# Fitting a helical minibinder to a phage head completion protein

A protein surface that mixes charged, polar and hydrophobic groups makes competing demands on a binder. Covering its nonpolar side chains is generally favorable, but any polar group covered along with them gives up water and needs another partner. The site considered here, on a phage head completion protein from Eubacteriales, poses this problem across both strands and loops. The binder is a helical protein of 69 residues.

Target sequence: MRLRNLKAYTLYKAKYVLDDERNQVLDGYEEIAHIYADIQPCKGEVKVQLYGKEITKYLTVYMNIQEGVEEGLYIEANGKYYEIQAIEKWQTHMRFDIKVVV

Starting binder: SREEVAERLQMTANLLRNMASEPGSITRAELEEDLDYLRRAARKHGISPAFLRELDDIRAEFMAVVAAQ

Structure prediction before any mutation:
Amino acid sequence: MRLRNLKAYTLYKAKYVLDDERNQVLDGYEEIAHIYADIQPCKGEVKVQLYGKEITKYLTVYMNIQEGVEEGLYIEANGKYYEIQAIEKWQTHMRFDIKVVV
Amino acid sequence: SREEVAERLQMTANLLRNMASEPGSITRAELEEDLDYLRRAARKHGISPAFLRELDDIRAEFMAVVAAQ
Repeated sequence: MRLRNLKAYTLYKAKYVLDDERNQVLDGYEEIAHIYADIQPCKGEVKVQLYGKEITKYLTVYMNIQEGVEEGLYIEANGKYYEIQAIEKWQTHMRFDIKVVV
Repeated sequence: SREEVAERLQMTANLLRNMASEPGSITRAELEEDLDYLRRAARKHGISPAFLRELDDIRAEFMAVVAAQ
């Protein structure tokens, strides 16, 4: 883990609407906050054991604790949206993986 | 600008201090590597000696946390 590139990112909530068959369909993303984080490729032996071949679909986020950052929200990075996975919260900071949305 | 670099380095140092203050959050090897990066960047860009002393304080805080375990 190498904290070298803290940057501003935007936090999003997914918006859904119902189609004619009453299925929820994604209707875009609503910006809800700005965050400062270091986002890196997901790697390391523990993560390889956890994700296997899918590890390339994940990034790891390091940031200070900020209210409103929750599992199931989205971060835009590198022109793609990523869904926040389970959050490891420490007393003063948090880390979590994010998964690319296809 | 030097001011923009100083702000980015300070934000990184603040996060590193928080990680260093919590047992098991970061290894000593990870901490030393990040501190070395911050020192090199601070020297390269002429950042205040006070910032370099803050980095020494972060390391001291980490060592105290480890010793208490």

All structures here are computed, and each verdict on binding comes from scoring a modelled interface, with nothing measured. Each round mutates the incumbent, the best design so far, and is judged against it. The starting binder is the first incumbent, and its position on the target is uncertain.

## Round 1: E22K

Replacing binder Glu22 with lysine decreases predicted affinity. The mutation reverses a charge in the loop between the first two helices. Neither design is placed reliably on the target, so no particular contact can be blamed, and glutamate stays.

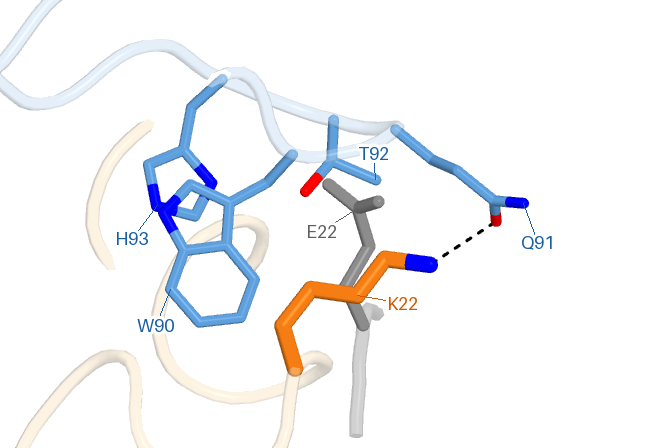
E22K is shown near target Trp90, Gln91, Thr92 and His93, with the old side chain gray, the new one orange and target residues blue. The close-ups each come from a single predicted structure, whose polar contacts are dashed; some don't hold up in repeat predictions, and the text doesn't count them.

## Round 2: L15I

With isoleucine in place of Leu15 in binder helix 1, the modelled interface deteriorates. The two residues are isomers, but isoleucine branches closer to the backbone and suits a helix less well. That may matter, although there is no dependable complex in which to check it.

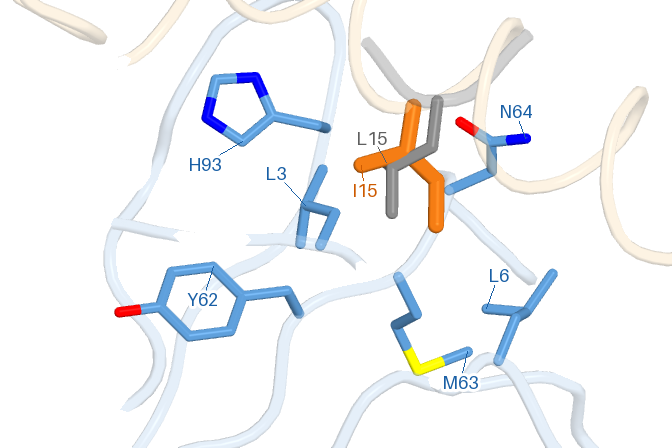
L15I is drawn with target Leu3, Leu6, Tyr62, Met63, Asn64 and His93.

## Round 3: E30Y and D34F

The pair E30Y and D34F is inferior by the score. Two carboxylates, a turn apart on binder helix 2, give way to bulky aromatic rings. The added ring surface yields no well-defined complex, and the effects of the two mutations cannot be separated. Both are dropped.

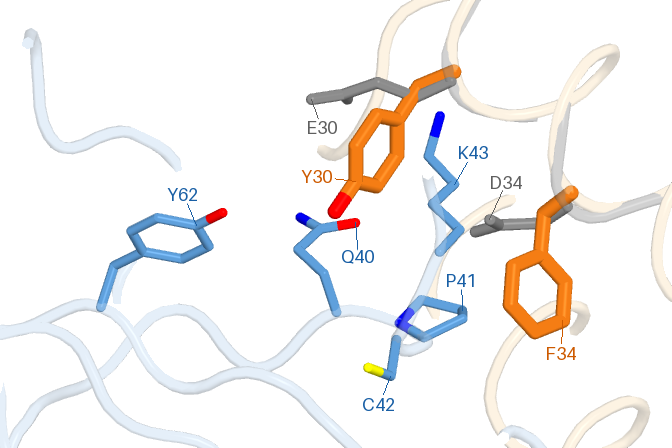
E30Y and D34F appear with target Gln40, Pro41, Cys42, Lys43 and Tyr62, the old binder being superimposed on the new pose.

## Round 4: L16V

Predicted binding is weaker when binder Leu16 becomes valine. This helix 1 side chain is now shorter and branched at the beta carbon, which could cost packing or helix stability. The placement remains too uncertain to tell.

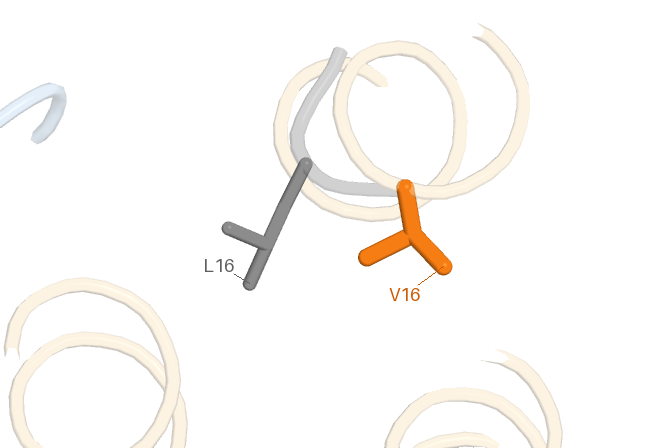
L16V is shown with the old binder overlaid on the new pose and no target residue near enough to draw.

## Round 5: M19S and E33D

When M19S and E33D enter together, the modelled interaction gets weaker. The first removes a long hydrophobic side chain from binder helix 1, and the second shortens an acidic one on helix 2. No trustworthy contacts are available to explain the loss, and the starting design stands.

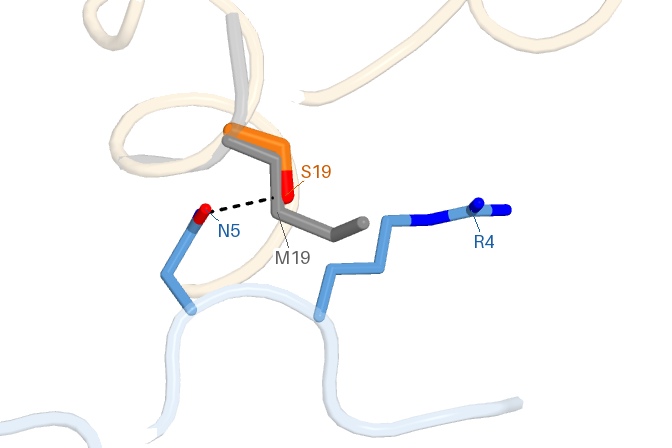
M19S is seen with target Arg4 and Asn5, with the old binder superimposed on the new pose.

## Round 6: N18H

Histidine in place of binder Asn18 decreases predicted affinity. Both residues can donate and accept hydrogen bonds, but the ring is larger and presents its polar atoms differently. With the binding geometry still unresolved, the cause is unknown.

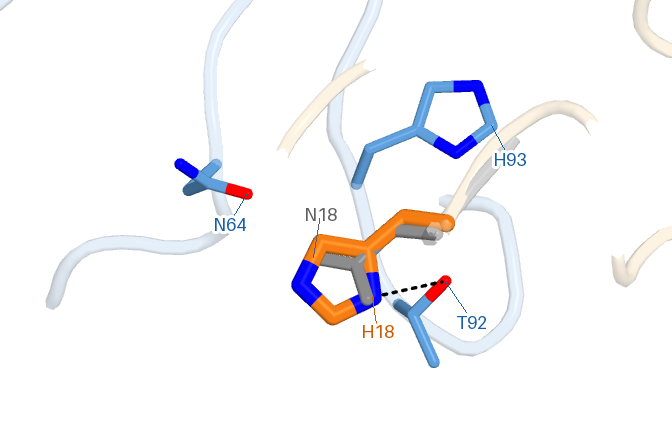
N18H is drawn beside target Asn64, Thr92 and His93.

## Round 7: N14R

Changing binder Asn14 to arginine improves the modelled interface. The binder now takes up a well-defined position, in which Arg14, on helix 1, lies against target Asn64. Arginine's longer reach may help, as may its greater tendency to form a helix, but this contact alone hardly explains why the whole complex settles. The N14R design becomes the incumbent.

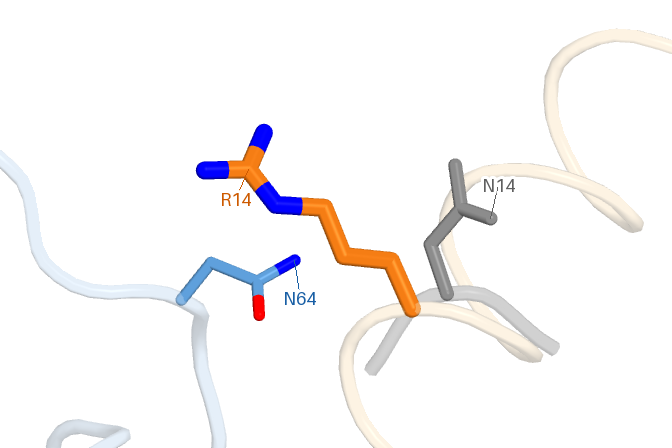
N14R is shown next to target Asn64.

## Round 8: E33Y

The mutation E33Y makes predicted binding weaker. In the incumbent, Glu33 on binder helix 2 rests against target Arg2 and forms a salt bridge with it. Tyrosine cannot supply the negative charge, and the variant has no reliable placement. Charge pairing probably matters here, though the earlier loss with aspartate, in a double mutant, leaves open whether length matters too.

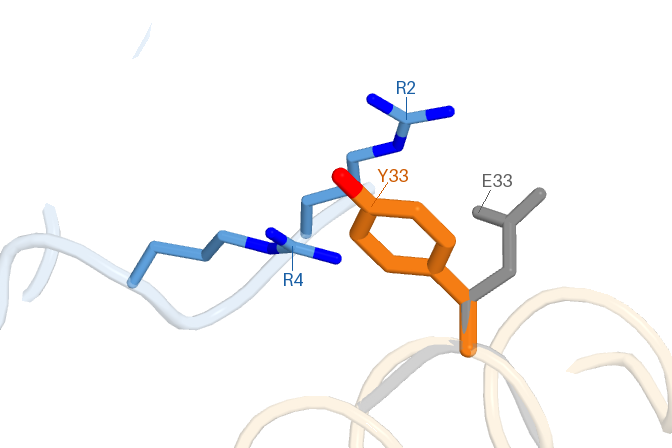
E33Y appears with target Arg2 and Arg4, the variant being overlaid on the earlier design's pose.

## Round 9: N18M and R40E

Combining N18M with R40E causes a large decrease in predicted affinity. In the incumbent, binder Asn18 hydrogen bonds to target Asn64 and lies against Thr92, with further hydrogen bonds to that residue involving the backbone of each chain. Methionine has no amide to maintain this network.

Arg40, on binder helix 2, sits near the similarly charged target Arg4, so glutamate might be expected to help. Yet the double mutant loses its defined position. The missing amide is a plausible cause, but R40E is never tested alone.

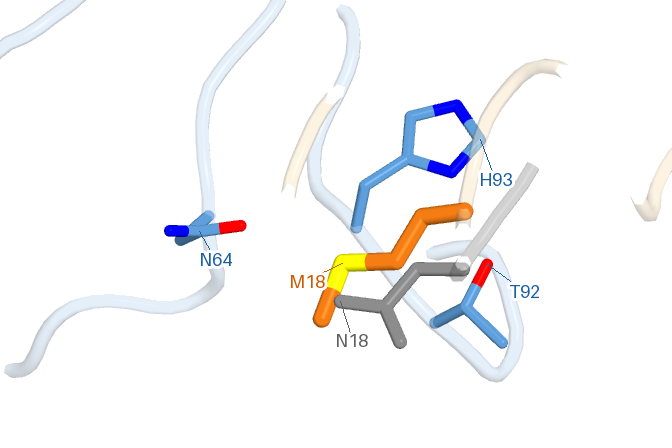
N18M is drawn with target Asn64, Thr92 and His93.

## Round 10: N18L and I26M

The modelled interface deteriorates with N18L and I26M. Leucine is close to asparagine in shape, but its side chain cannot hydrogen bond to target Asn64 or Thr92. Methionine replaces binder Ile26, a loop residue that touches target Met1. The complex becomes uncertain, and either mutation could be responsible. Still, losses with histidine, methionine and leucine at position 18 are all consistent with a preference for a small amide.

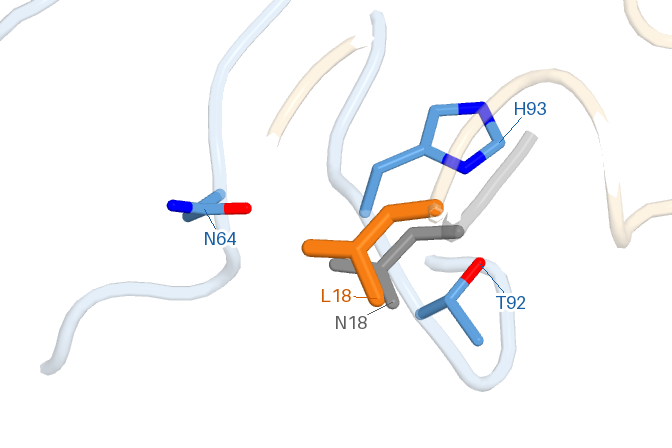
N18L is shown among target Asn64, Thr92 and His93.

## Round 11: L16Y and E33F

The design carrying L16Y and E33F is far inferior by the score. Binder Leu16 normally contacts target Leu3, a pairing of aliphatic side chains that a large ring may disturb. Phenylalanine at position 33, like tyrosine before it, cannot form the salt bridge to target Arg2. No dependable pose survives, and the loss may reflect either change or both.

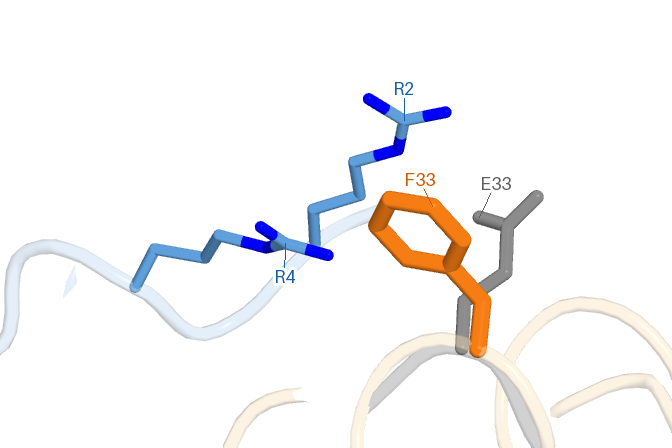
E33F is seen near target Arg2 and Arg4, with the variant superimposed on the earlier design's pose.

## Round 12: E30D and D34E

Exchanging two acidic residues through E30D and D34E makes the modelled interaction much weaker. In the incumbent, binder Glu30 contacts target Met1 and hydrogen bonds to its backbone. Binder Asp34 lies against target Arg2 and Leu3 and hydrogen bonds to the Leu3 backbone.

The exchange preserves charge but shortens one side chain and lengthens the other, and the binder's position is no longer clear. Hydrogen bonds are sensitive to distance and angle, so reach is probably important at one or both positions.

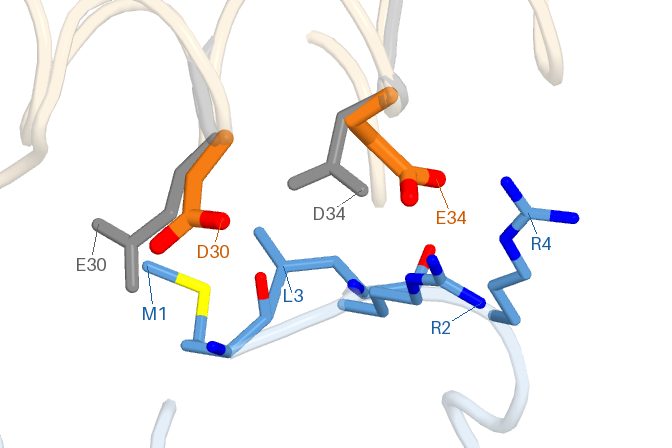
E30D and D34E are drawn with target Met1, Arg2, Leu3 and Arg4, the variant being overlaid on the earlier design's pose.

## Round 13: E22I

Predicted affinity decreases when binder Glu22 becomes isoleucine. The glutamate nestles against target Trp90, Gln91 and Thr92, hydrogen bonding to the backbone of Gln91 and Thr92 and to the side chains of Thr92 and His93. Isoleucine offers no such bonds, and the variant is not reliably docked. Together with the lysine result, this suggests that the target loop favors a hydrogen bond acceptor.

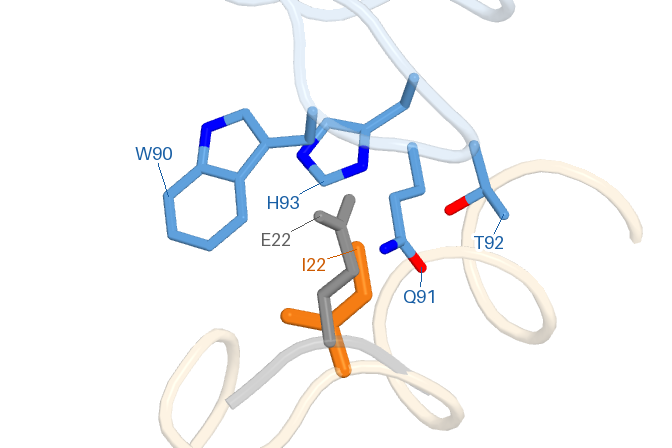
E22I is shown beside target Trp90, Gln91, Thr92 and His93.

## Round 14: L15H

With L15H, the modelled interface deteriorates sharply. Binder Leu15 fits against target Leu3, Tyr62, Met63 and Asn64, a largely hydrophobic patch. Histidine brings a flat, polar ring, and the defined complex is lost. Since isoleucine also fared worse, the position appears to need leucine's shape as well as its nonpolar character.

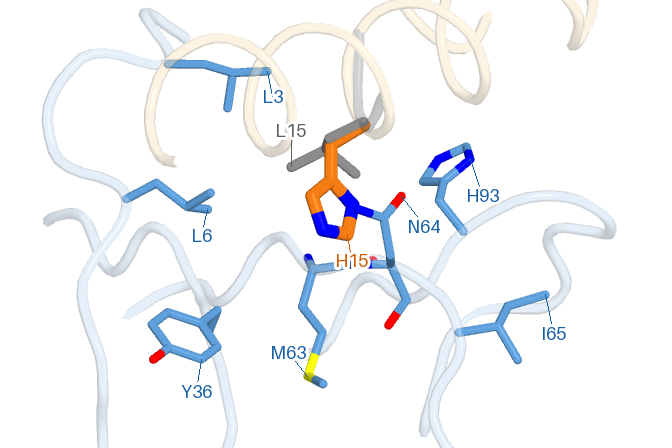
L15H appears with target Leu3, Leu6, Tyr36, Met63, Asn64, Ile65 and His93, the variant being superimposed on the earlier design's pose.

## Round 15: D34N

Converting binder Asp34 to asparagine makes predicted binding much stronger. Asn34 keeps the contact with target Leu3 and the hydrogen bond to its backbone. It gives up the contact with Arg2 and adds a hydrogen bond to the backbone of Met1.

The likely reason is that an amide both donates and accepts hydrogen bonds, matching the NH and carbonyl groups of an exposed backbone, whereas a carboxylate only accepts. Asparagine also keeps aspartate's length, unlike the phenylalanine and glutamate tried in double mutants. The new incumbent carries N14R and D34N.

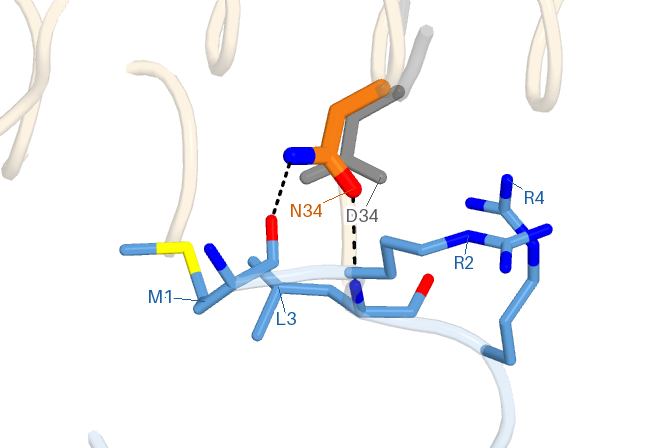
D34N is drawn with target Met1, Arg2, Leu3 and Arg4.

## Round 16: R2N and E7K

The pair R2N and E7K greatly decreases predicted affinity. Neither position, both early in binder helix 1, makes a persistent contact with the target before or after mutation. Elsewhere, binder Glu33 loses a salt bridge that it makes to target Arg4 in this incumbent, and binder Arg40 is no longer close to that arginine. The effect seems indirect, and these contacts do not account well for its size.

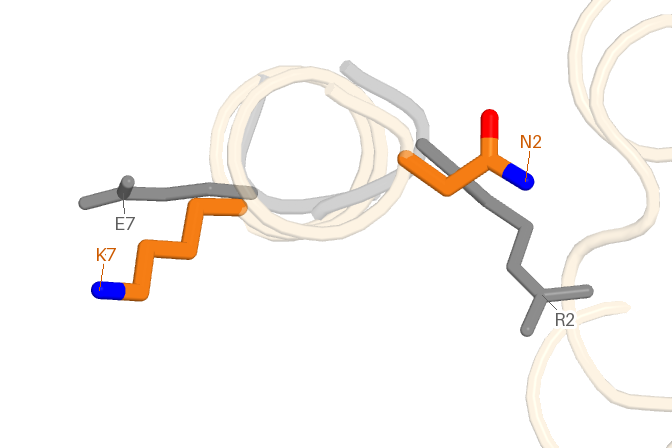
R2N and E7K are shown with no target residue close enough to be drawn.

## Round 17: Y37F

Removing the hydroxyl of binder Tyr37, through Y37F, makes the modelled interaction weaker. The ring, on helix 2, still lies against target Arg4, but the hydrogen bond to that residue's backbone is gone. Binder Glu33 also loses its salt bridge to Arg4, and binder Arg40 is again no longer near it. The hydroxyl may help hold this part of the target in place, and tyrosine is retained.

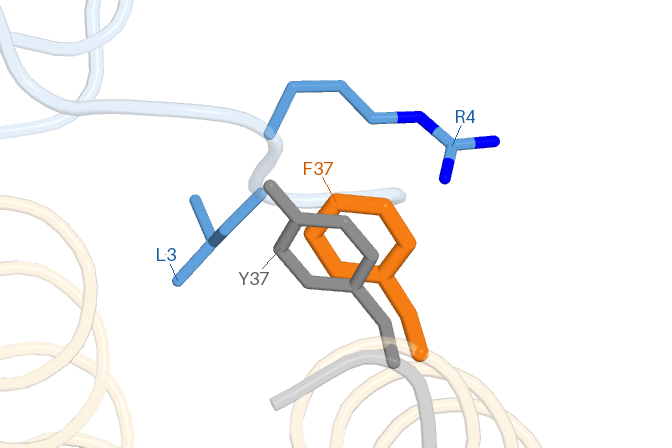
Y37F is seen with target Leu3 and Arg4.

## Round 18: T12I and F62H

The combination of T12I and F62H is superior by the score. On binder helix 1, Thr12 touches only target Leu3, whereas the larger, nonpolar Ile12 reaches Leu3, Arg4 and Asn5. Binder Asn18 also regains a hydrogen bond to the target Thr92 backbone. Binder position 62, on helix 3, has no lasting target contact as either phenylalanine or histidine. Broader packing by Ile12 is an appealing explanation, but neither mutation is tested alone. Both are carried forward.

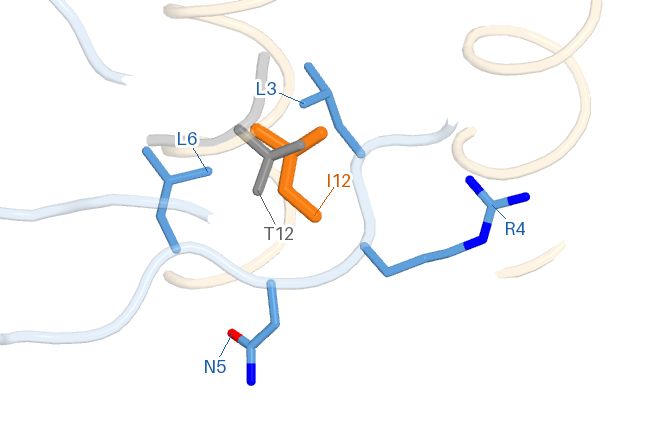
T12I is drawn with target Leu3, Arg4, Asn5 and Leu6.

## The resulting design

The best design carries T12I, N14R, D34N and F62H. Its predicted binding is much stronger than that of the starting binder, and its interface is modelled with confidence.

Final binder: SREEVAERLQMIARLLRNMASEPGSITRAELEENLDYLRRAARKHGISPAFLRELDDIRAEHMAVVAAQ

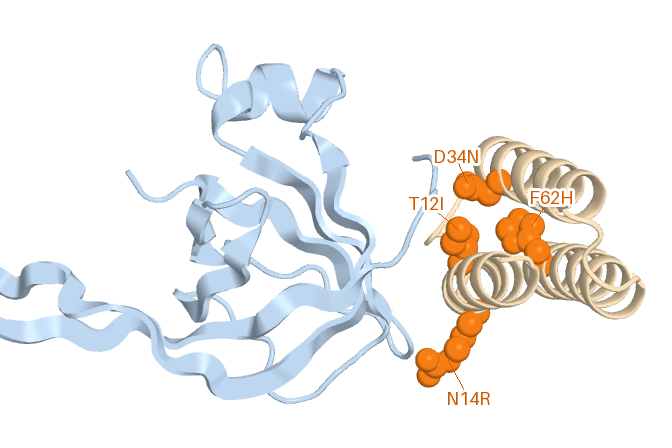
The whole final complex is shown with the target pale blue, the binder pale orange and the side chains that differ from the start as orange spheres.

## What the target asks of a binder

The predictions favor a hydrophobic face on binder helix 1. Ile12, Leu15, Leu16 and Met19 gather around target Leu3, with Leu15 and Met19 also reaching Tyr62, while Met11 covers Leu6 and Tyr36. Arginine is preferred to asparagine at position 14, although it has no steady contact in the final model.

Around this face, the models favor polar side chains of the appropriate length. Binder Asn18 bonds to target Asn64 and Thr92, Glu22 to the loop at Gln91 and Thr92, and Ser25 to His93 and Arg95. The backbone at the target's N-terminus takes hydrogen bonds from binder Arg8, Glu30 and Asn34, with a neutral amide strongly preferred to a carboxylate at position 34. Binder Glu33 pairs with target Arg2, and Tyr37 rests on Arg4.

The predictions argue against reshaping Leu15 or making it polar, putting hydrophobic side chains at positions 18, 22 or 33, exchanging the lengths of the acids at 30 and 34, and removing the Tyr37 hydroxyl. They also advise caution with charge changes early in helix 1, even where no side chain touches the target.